User: What surface does this 94-residue minibinder cover on its target, a DUF4406 domain-containing protein from Bacillota?

Target sequence: IKLIQNGKNRINNKYKGIYKIRKKGMVMLMKKMFISQPMRGLTDKEILKAREEIRVRAEQAIGEKVELIDSFIEEYPGEINKSIPVWYLGKSIQFLSQADIAYFGGDWKNARGCKIEYEIADKYGIKIIEE

Starting binder: GFDKFLESVSDEIKASGHKEAAKSLLKFLKEMDDALNEAKKKYPDVDDPKYIAAVAEIEKKVLEIYKEVRKNYPDDKGLTKIMQKFLRYQFGKS

Predicted complex (target, then binder):
């Protein structure tokens, strides 16, 4: 449990005017993790709960803390779309571009969007962890 | 399940000023949910072209009804949000 990485101790960061996540070089270089998980038939509440559970498992498996990329997409496209899944996948891929790790959880092999994200991560050299 | 979806739109149902339209819409959405479940049972491989075609056809039907809701009830935010939430629930990155 780290006192300094919490928001409560941001004063030092802001006071120095230098703040990235690497204040004083000692805090952690937290890897950014993208979660790929099946979403069909799950409510927003269920998806968010699953993301936190995955974070816990991933940190144990990796042996270090991770920062989840905030890739939960709340908006609905404002215009009529021909393919809703493709619109959401496009947004998801933009988030994948930020990832040090792409973690594939749940029954992801039976979700078309997850399989596409896996192919992208694999072909472009983003580290993959599978459940 | 669909019961959880219904819970997630309870406020939108109450907000709609068109109770009979909302009831008919929810009936239709239940039918589409059942059709998606049947497609998965019949074609368990998500790469099966028959599964892909079945899901795409169901999505097309739901989008047609969304268009009708927007056309016929343009000021009903409850009905609009029910449709938006269902589209994300079943077709958002699937």

Advisor: It covers the target's loop from M39 to L42, the stretch from I73 to Y76, a nonpolar helical patch at I84, P85 and Y88, and a charged region around R112, K115 and E117. All structures and outcomes here come from computation, with no affinity measured. Each variant is compared with the parent sequence, meaning the best design so far, and swaps are always in the binder.

User: What does K40L+R88A do?

Advisor: Binder K40 only grazes target R40, while binder R88 forms a salt bridge with target D44 and hydrogen bonds to the target backbone at I73 and E74. The variant is predicted to bind more weakly. L40 stays peripheral, and A88 merely touches target E75. Losing arginine's polar network is the likely cost, though neither swap is tested alone.

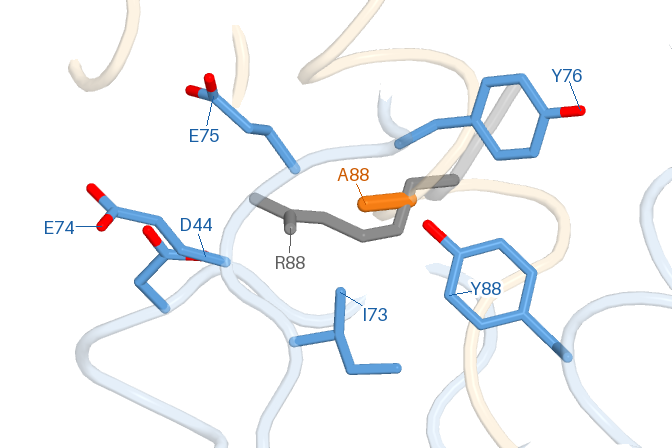
R88A near target D44, I73, E74 and E75, with the old side chain gray, the new one orange and target residues blue. Dashes in these pictures mark polar contacts in a single prediction; the description keeps to bonds found in a majority of the models.

User: How about V46H+L63Y?

Advisor: Binder V46 rests against target N110 and R112, and binder L63 against target I84. Weaker binding is predicted. Y63 adds hydrogen bonds to the target backbone at G78, E79 and N81, but H46 finds no stable partner, and binder D47 loses its salt bridge to target K115. Loosening that binder loop may outweigh the gains.

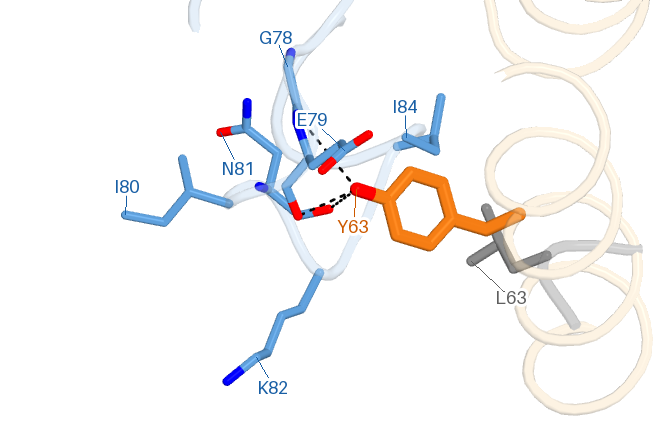
L63Y beside target G78, E79, N81 and I84.

User: And Y51R+E59K?

Advisor: Binder Y51 hydrogen-bonds to target R40, and binder E59 bonds to the backbone of target I84 while touching P85. This pair is predicted to bind far more weakly. The binder cannot be placed reliably, so there are no new contacts to interpret. Added positive charge near the target's arginines is one possible cause.

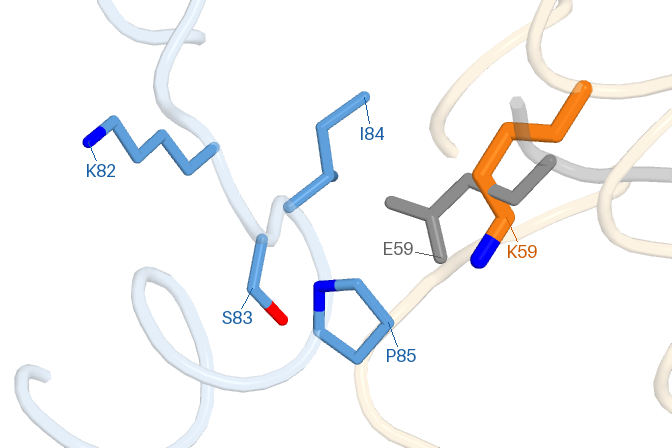
E59K with target K82, S83, I84 and P85.

User: What happens with Y89V+S94Y?

Advisor: Binder Y89 lies over target G41 and L42. Binder S94 touches target R40 and shares a backbone hydrogen bond with target R112. The prediction is weaker binding. V89 keeps a backbone bond to target G41 but no longer reaches L42, while Y94 moves to target M39, S71 and I73. Either the lost cover or the shifted tail could be responsible.

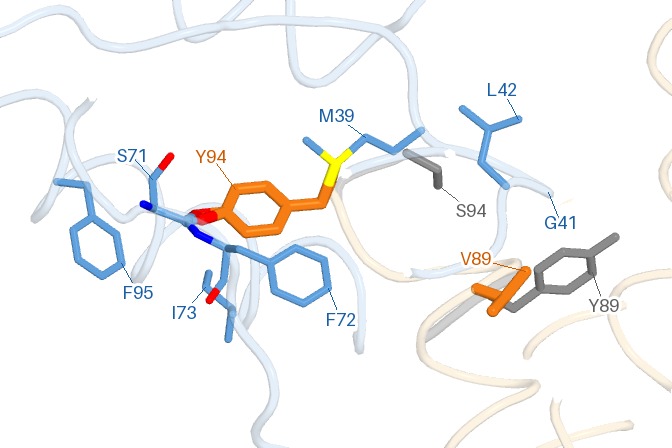
S94Y+Y89V near target M39, G41, L42 and I73, with the old binder laid onto the new pose.

User: What about G92Q alone?

Advisor: Binder G92 has no side chain and hardly reaches target M39, I84 or Y88. With glutamine, the design is predicted to bind more tightly. Q92 nestles among target M39, F72, I73 and Y88 and hydrogen-bonds to the I73 backbone, a bond that binder R88 gives up. It probably fills unused space while satisfying its polar tip. G92Q enters the parent sequence.

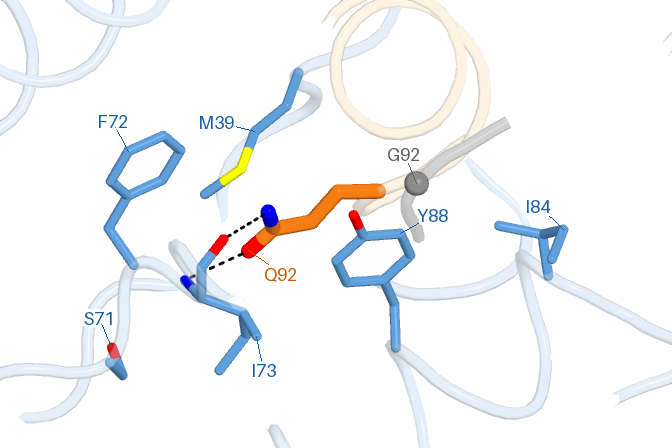
G92Q among target M39, F72, I73 and Y88.

User: How does N37D+V46N fare?

Advisor: Binder N37 hydrogen-bonds to target R40, and binder V46 still leans on target N110 and R112. The variant is expected to bind more weakly. Yet D37 makes a salt bridge with target R40, and N46 hydrogen-bonds to target K109, N110 and K115. The contacts don't readily explain this, although binder R70 loses a salt bridge to target E79.

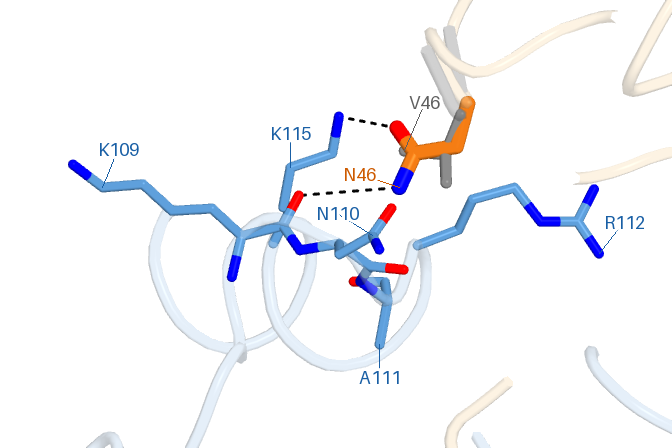
V46N beside target K109, N110, R112 and K115.

User: What comes of Q90Y+K93F?

Advisor: Binder Q90 hydrogen-bonds to target R40. Binder K93 runs along target M39 and C114 and pairs its charge with target E117. Predicted binding weakens. Y90 touches target R40 without the hydrogen bond, and F93 lies against target M39 and I47, leaving E117. The missing charge pair is a plausible cause.

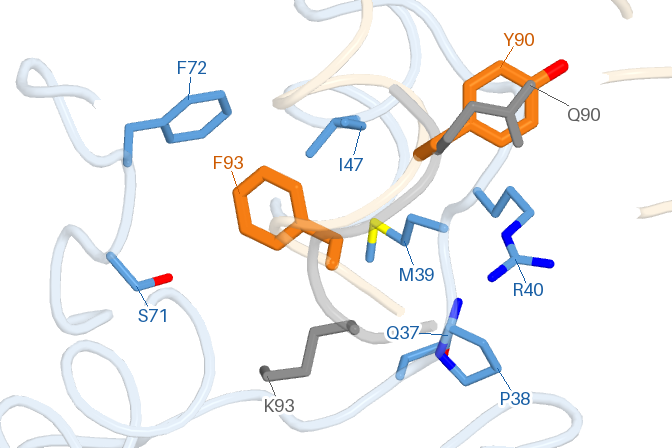
K93F+Q90Y with target M39, R40 and I47.

User: And L63M?

Advisor: Binder L63 sits against target K82 and I84. Predicted binding is essentially unchanged, so the parent sequence keeps leucine. M63 touches target I80 and I84, suggesting that a nonpolar chain of similar size does much the same job.

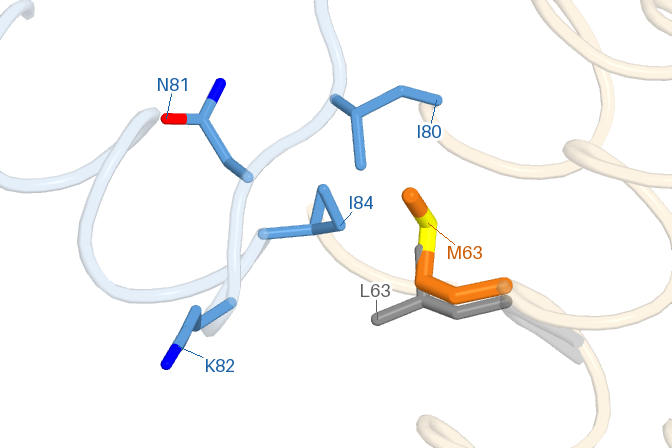
L63M near target I80, K82 and I84.

User: What does K93L do by itself?

Advisor: Besides its salt bridge to target E117, binder K93 shares a backbone hydrogen bond with target M39. The leucine variant is predicted to bind more weakly. L93 loses those bonds and touches only target G113. Leucine can mimic part of lysine's carbon chain, so the likely deficits are reach and charge.

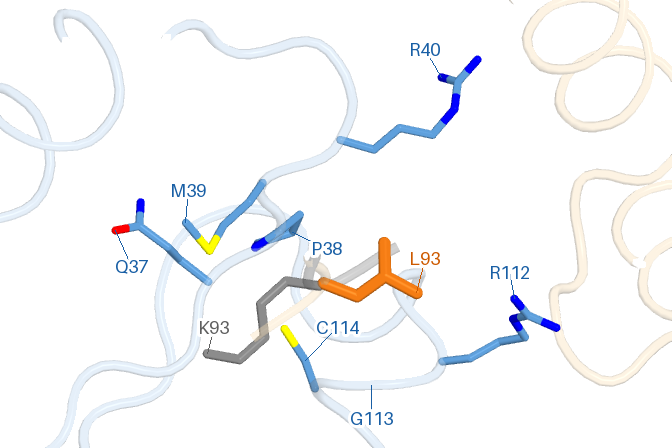
K93L beside target M39, G113 and C114.

User: How about Y66F+S94M?

Advisor: Binder Y66 touches target E79, and binder S94 meets target R112 through a backbone hydrogen bond. Together the swaps are predicted to tighten binding, and both join the parent sequence. F66 has no lasting target contact. M94 keeps the backbone bond, adds another to target G113 and settles against target R40 and P85. Methionine's flexible, nonpolar chain may secure the tail, but its share cannot be separated from that of Y66F.

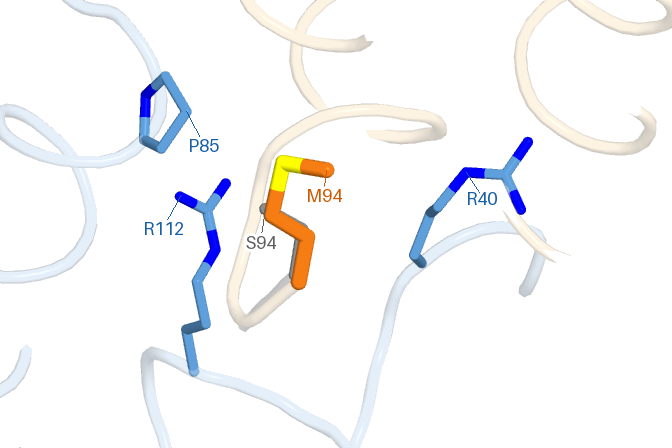
S94M with target R40, P85 and R112.

User: What follows from E59S+Q90A?

Advisor: Binder E59 contacts target I84 and P85 and bonds to the I84 backbone, while binder Q90 bonds to target R40. This variant is predicted to bind more tightly and becomes the parent sequence. S59 preserves the hydrogen bond without a charge. A90 scarcely reaches target R40, but binder D33 and L36 gain contacts with it. Smaller side chains may let the surfaces settle together, though neither swap can be credited alone.

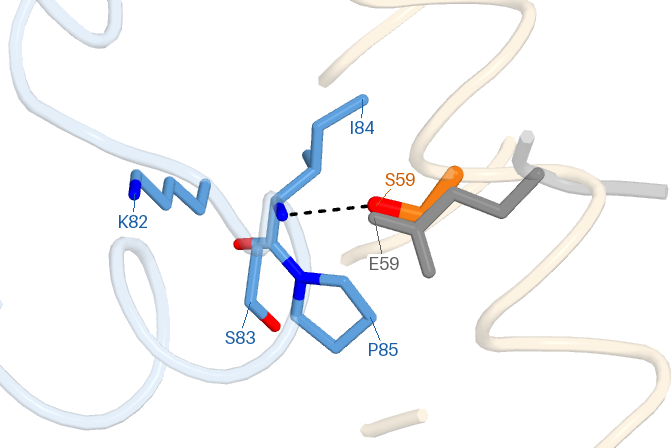
E59S near target S83, I84 and P85.

User: And K93I on that background?

Advisor: Binder K93 now hydrogen-bonds to target S92 and G113 and retains its salt bridge to target E117. Isoleucine weakens the predicted binding. I93 simply rests on target G113, which again suggests that the site prefers a long, positively charged side chain.

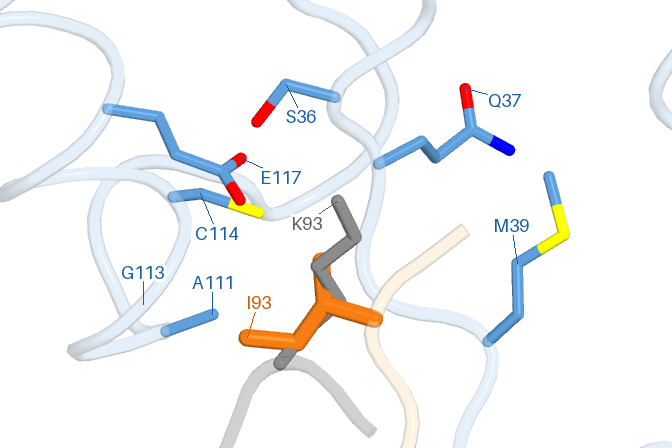
K93I among target M39, G113, C114 and E117.

User: What about V46Y+R88L?

Advisor: Binder V46 contacts target N110 and R112. Binder R88 pairs with target D44, bonds to the target backbone at I73 and lies along target F72 and Y88. Much weaker binding is predicted. Y46 keeps valine's partners and adds target K115, whereas L88 still meets target F72 and Y88 but loses D44 and I73. As with alanine, the loss of arginine's polar contacts is the main suspect.

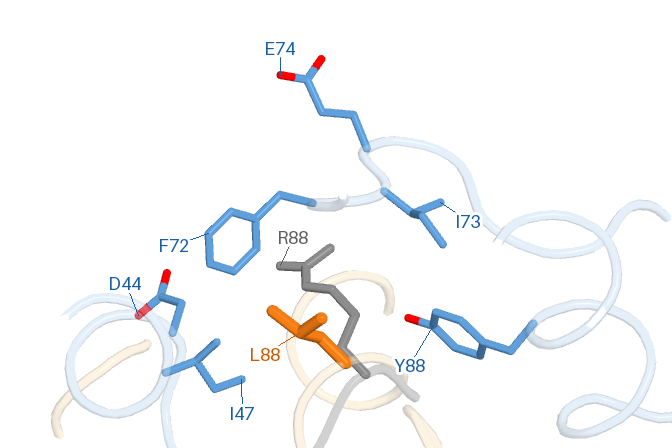
R88L with target D44, F72, I73 and Y88.

User: How does Y89I+K93N compare?

Advisor: Binder Y89 covers target G41 and L42, and binder K93 extends to target E117. The pair is predicted to bind far more weakly. I89 makes only glancing contact and loses the backbone bond to target G41. N93 touches target C114 and hydrogen-bonds to E117, but cannot form a salt bridge. Disturbing both sites at once may explain the large drop.

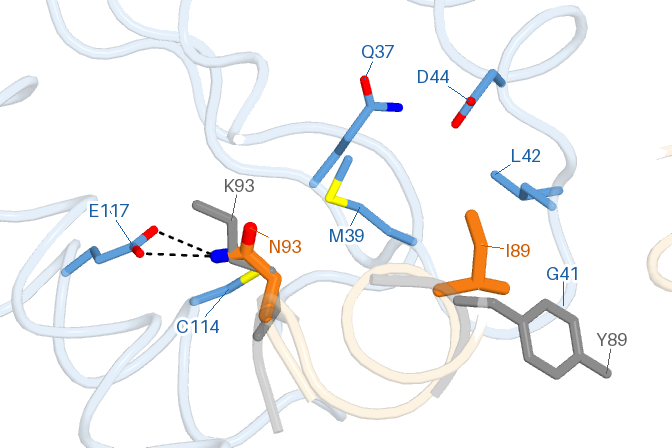
K93N+Y89I near target G41, L42, C114 and E117.

User: And F91M+K93T?

Advisor: Binder F91 spans target I84, P85 and Y88, while binder K93 lies along target M39, C114 and E117. Predicted binding falls sharply. M91 retains only target I84, and T93 touches only target P38. Reduced nonpolar cover probably compounds the lost salt bridge.

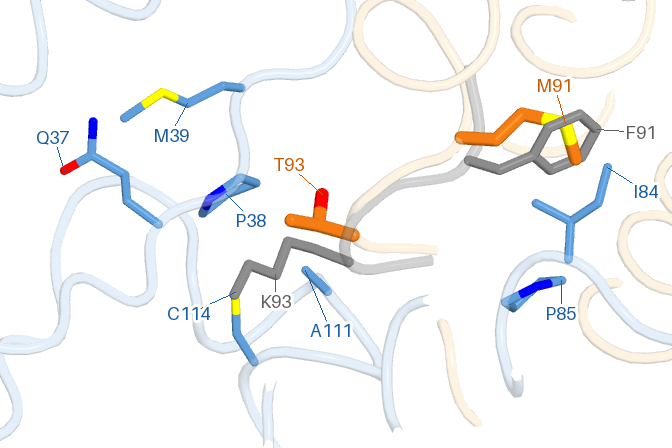
K93T+F91M beside target P38, M39, I84 and P85.

User: What does S59T+F66Q change?

Advisor: Binder S59 bonds to the backbone of target I84, and binder F66 now leans on target Y76. The variant is modelled as binding more weakly. T59 touches target I84 without the hydrogen bond, and Q66 trades the ring contact for a bond to the backbone of target P77. Threonine's extra methyl may misalign its hydroxyl, or the lost ring may matter.

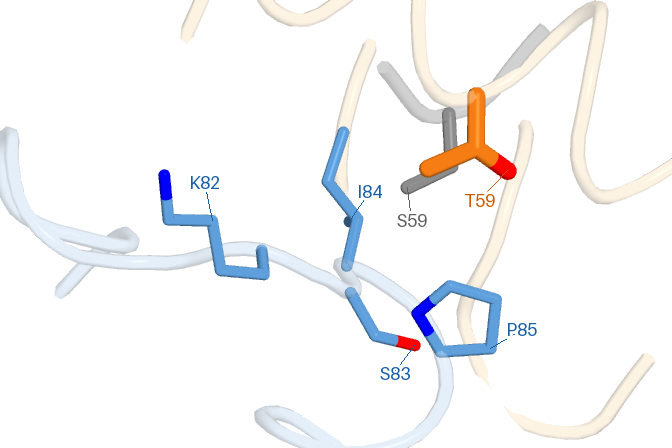
S59T with target S83, I84 and P85.

User: What happens with L36Q+F91I?

Advisor: Binder L36 lies against target R40, and binder F91 against target I84, P85 and Y88. These swaps are predicted to weaken binding. Q36 adds a hydrogen bond to target R40, but I91 falls short of target Y88, and binder S59 loses its bond to target I84. As with methionine, the replacement seems to cover this patch less well than an aromatic ring.

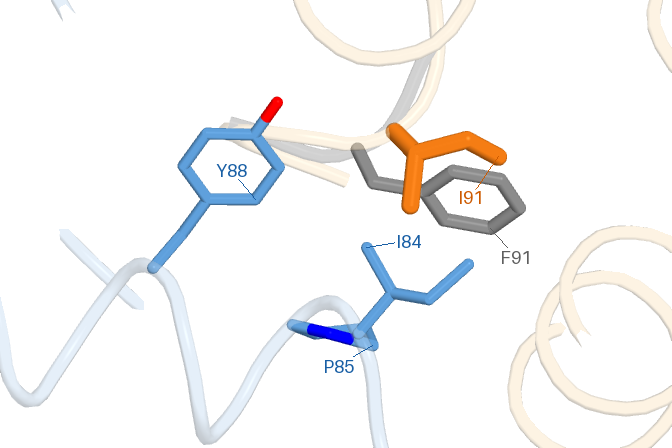
F91I against target I84, P85 and Y88.

User: Which design comes out best overall?

Advisor: The one carrying E59S+Y66F+Q90A+G92Q+S94M. It is predicted to bind far more tightly than the starting binder, and its interface is modelled with confidence.

Final binder: GFDKFLESVSDEIKASGHKEAAKSLLKFLKEMDDALNEAKKKYPDVDDPKYIAAVAEISKKVLEIFKEVRKNYPDDKGLTKIMQKFLRYAFQKM

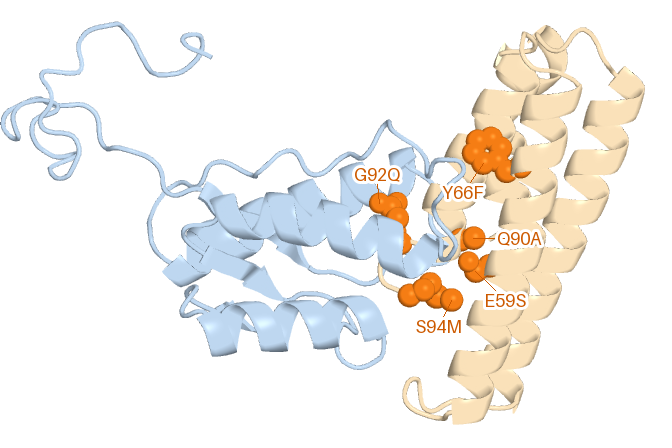
The whole final complex, with the target pale blue, the binder pale orange and side chains that differ from the start as orange spheres.

User: So what does this target want from a binder?

Advisor: The predictions favor an interface centered on the end of the binder's fourth helix and its tail. Long, positive side chains suit binder positions 88 and 93, with arginine facing target D44 and lysine facing target E117. The case for K93 is firmer because single swaps isolate it. Aromatic rings appear to suit binder Y89, over target G41 and L42, and binder F91, over target I84, P85 and Y88.

Glutamine at binder position 92, filling space beside target M39 and Y88, is the only gain shown by a lone swap. Binder M94 with F66, and the small S59 with A90, are favored as pairs, while position 63 accepts leucine or methionine.

The predictions argue against neutralizing binder R88 or K93. From paired swaps, they also discourage removing the rings at 89 and 91, replacing V46, or making positions 51 and 59 both positive. Extra hydrogen bonds are an unreliable guide here, since several variants gain them and are still predicted to bind more weakly.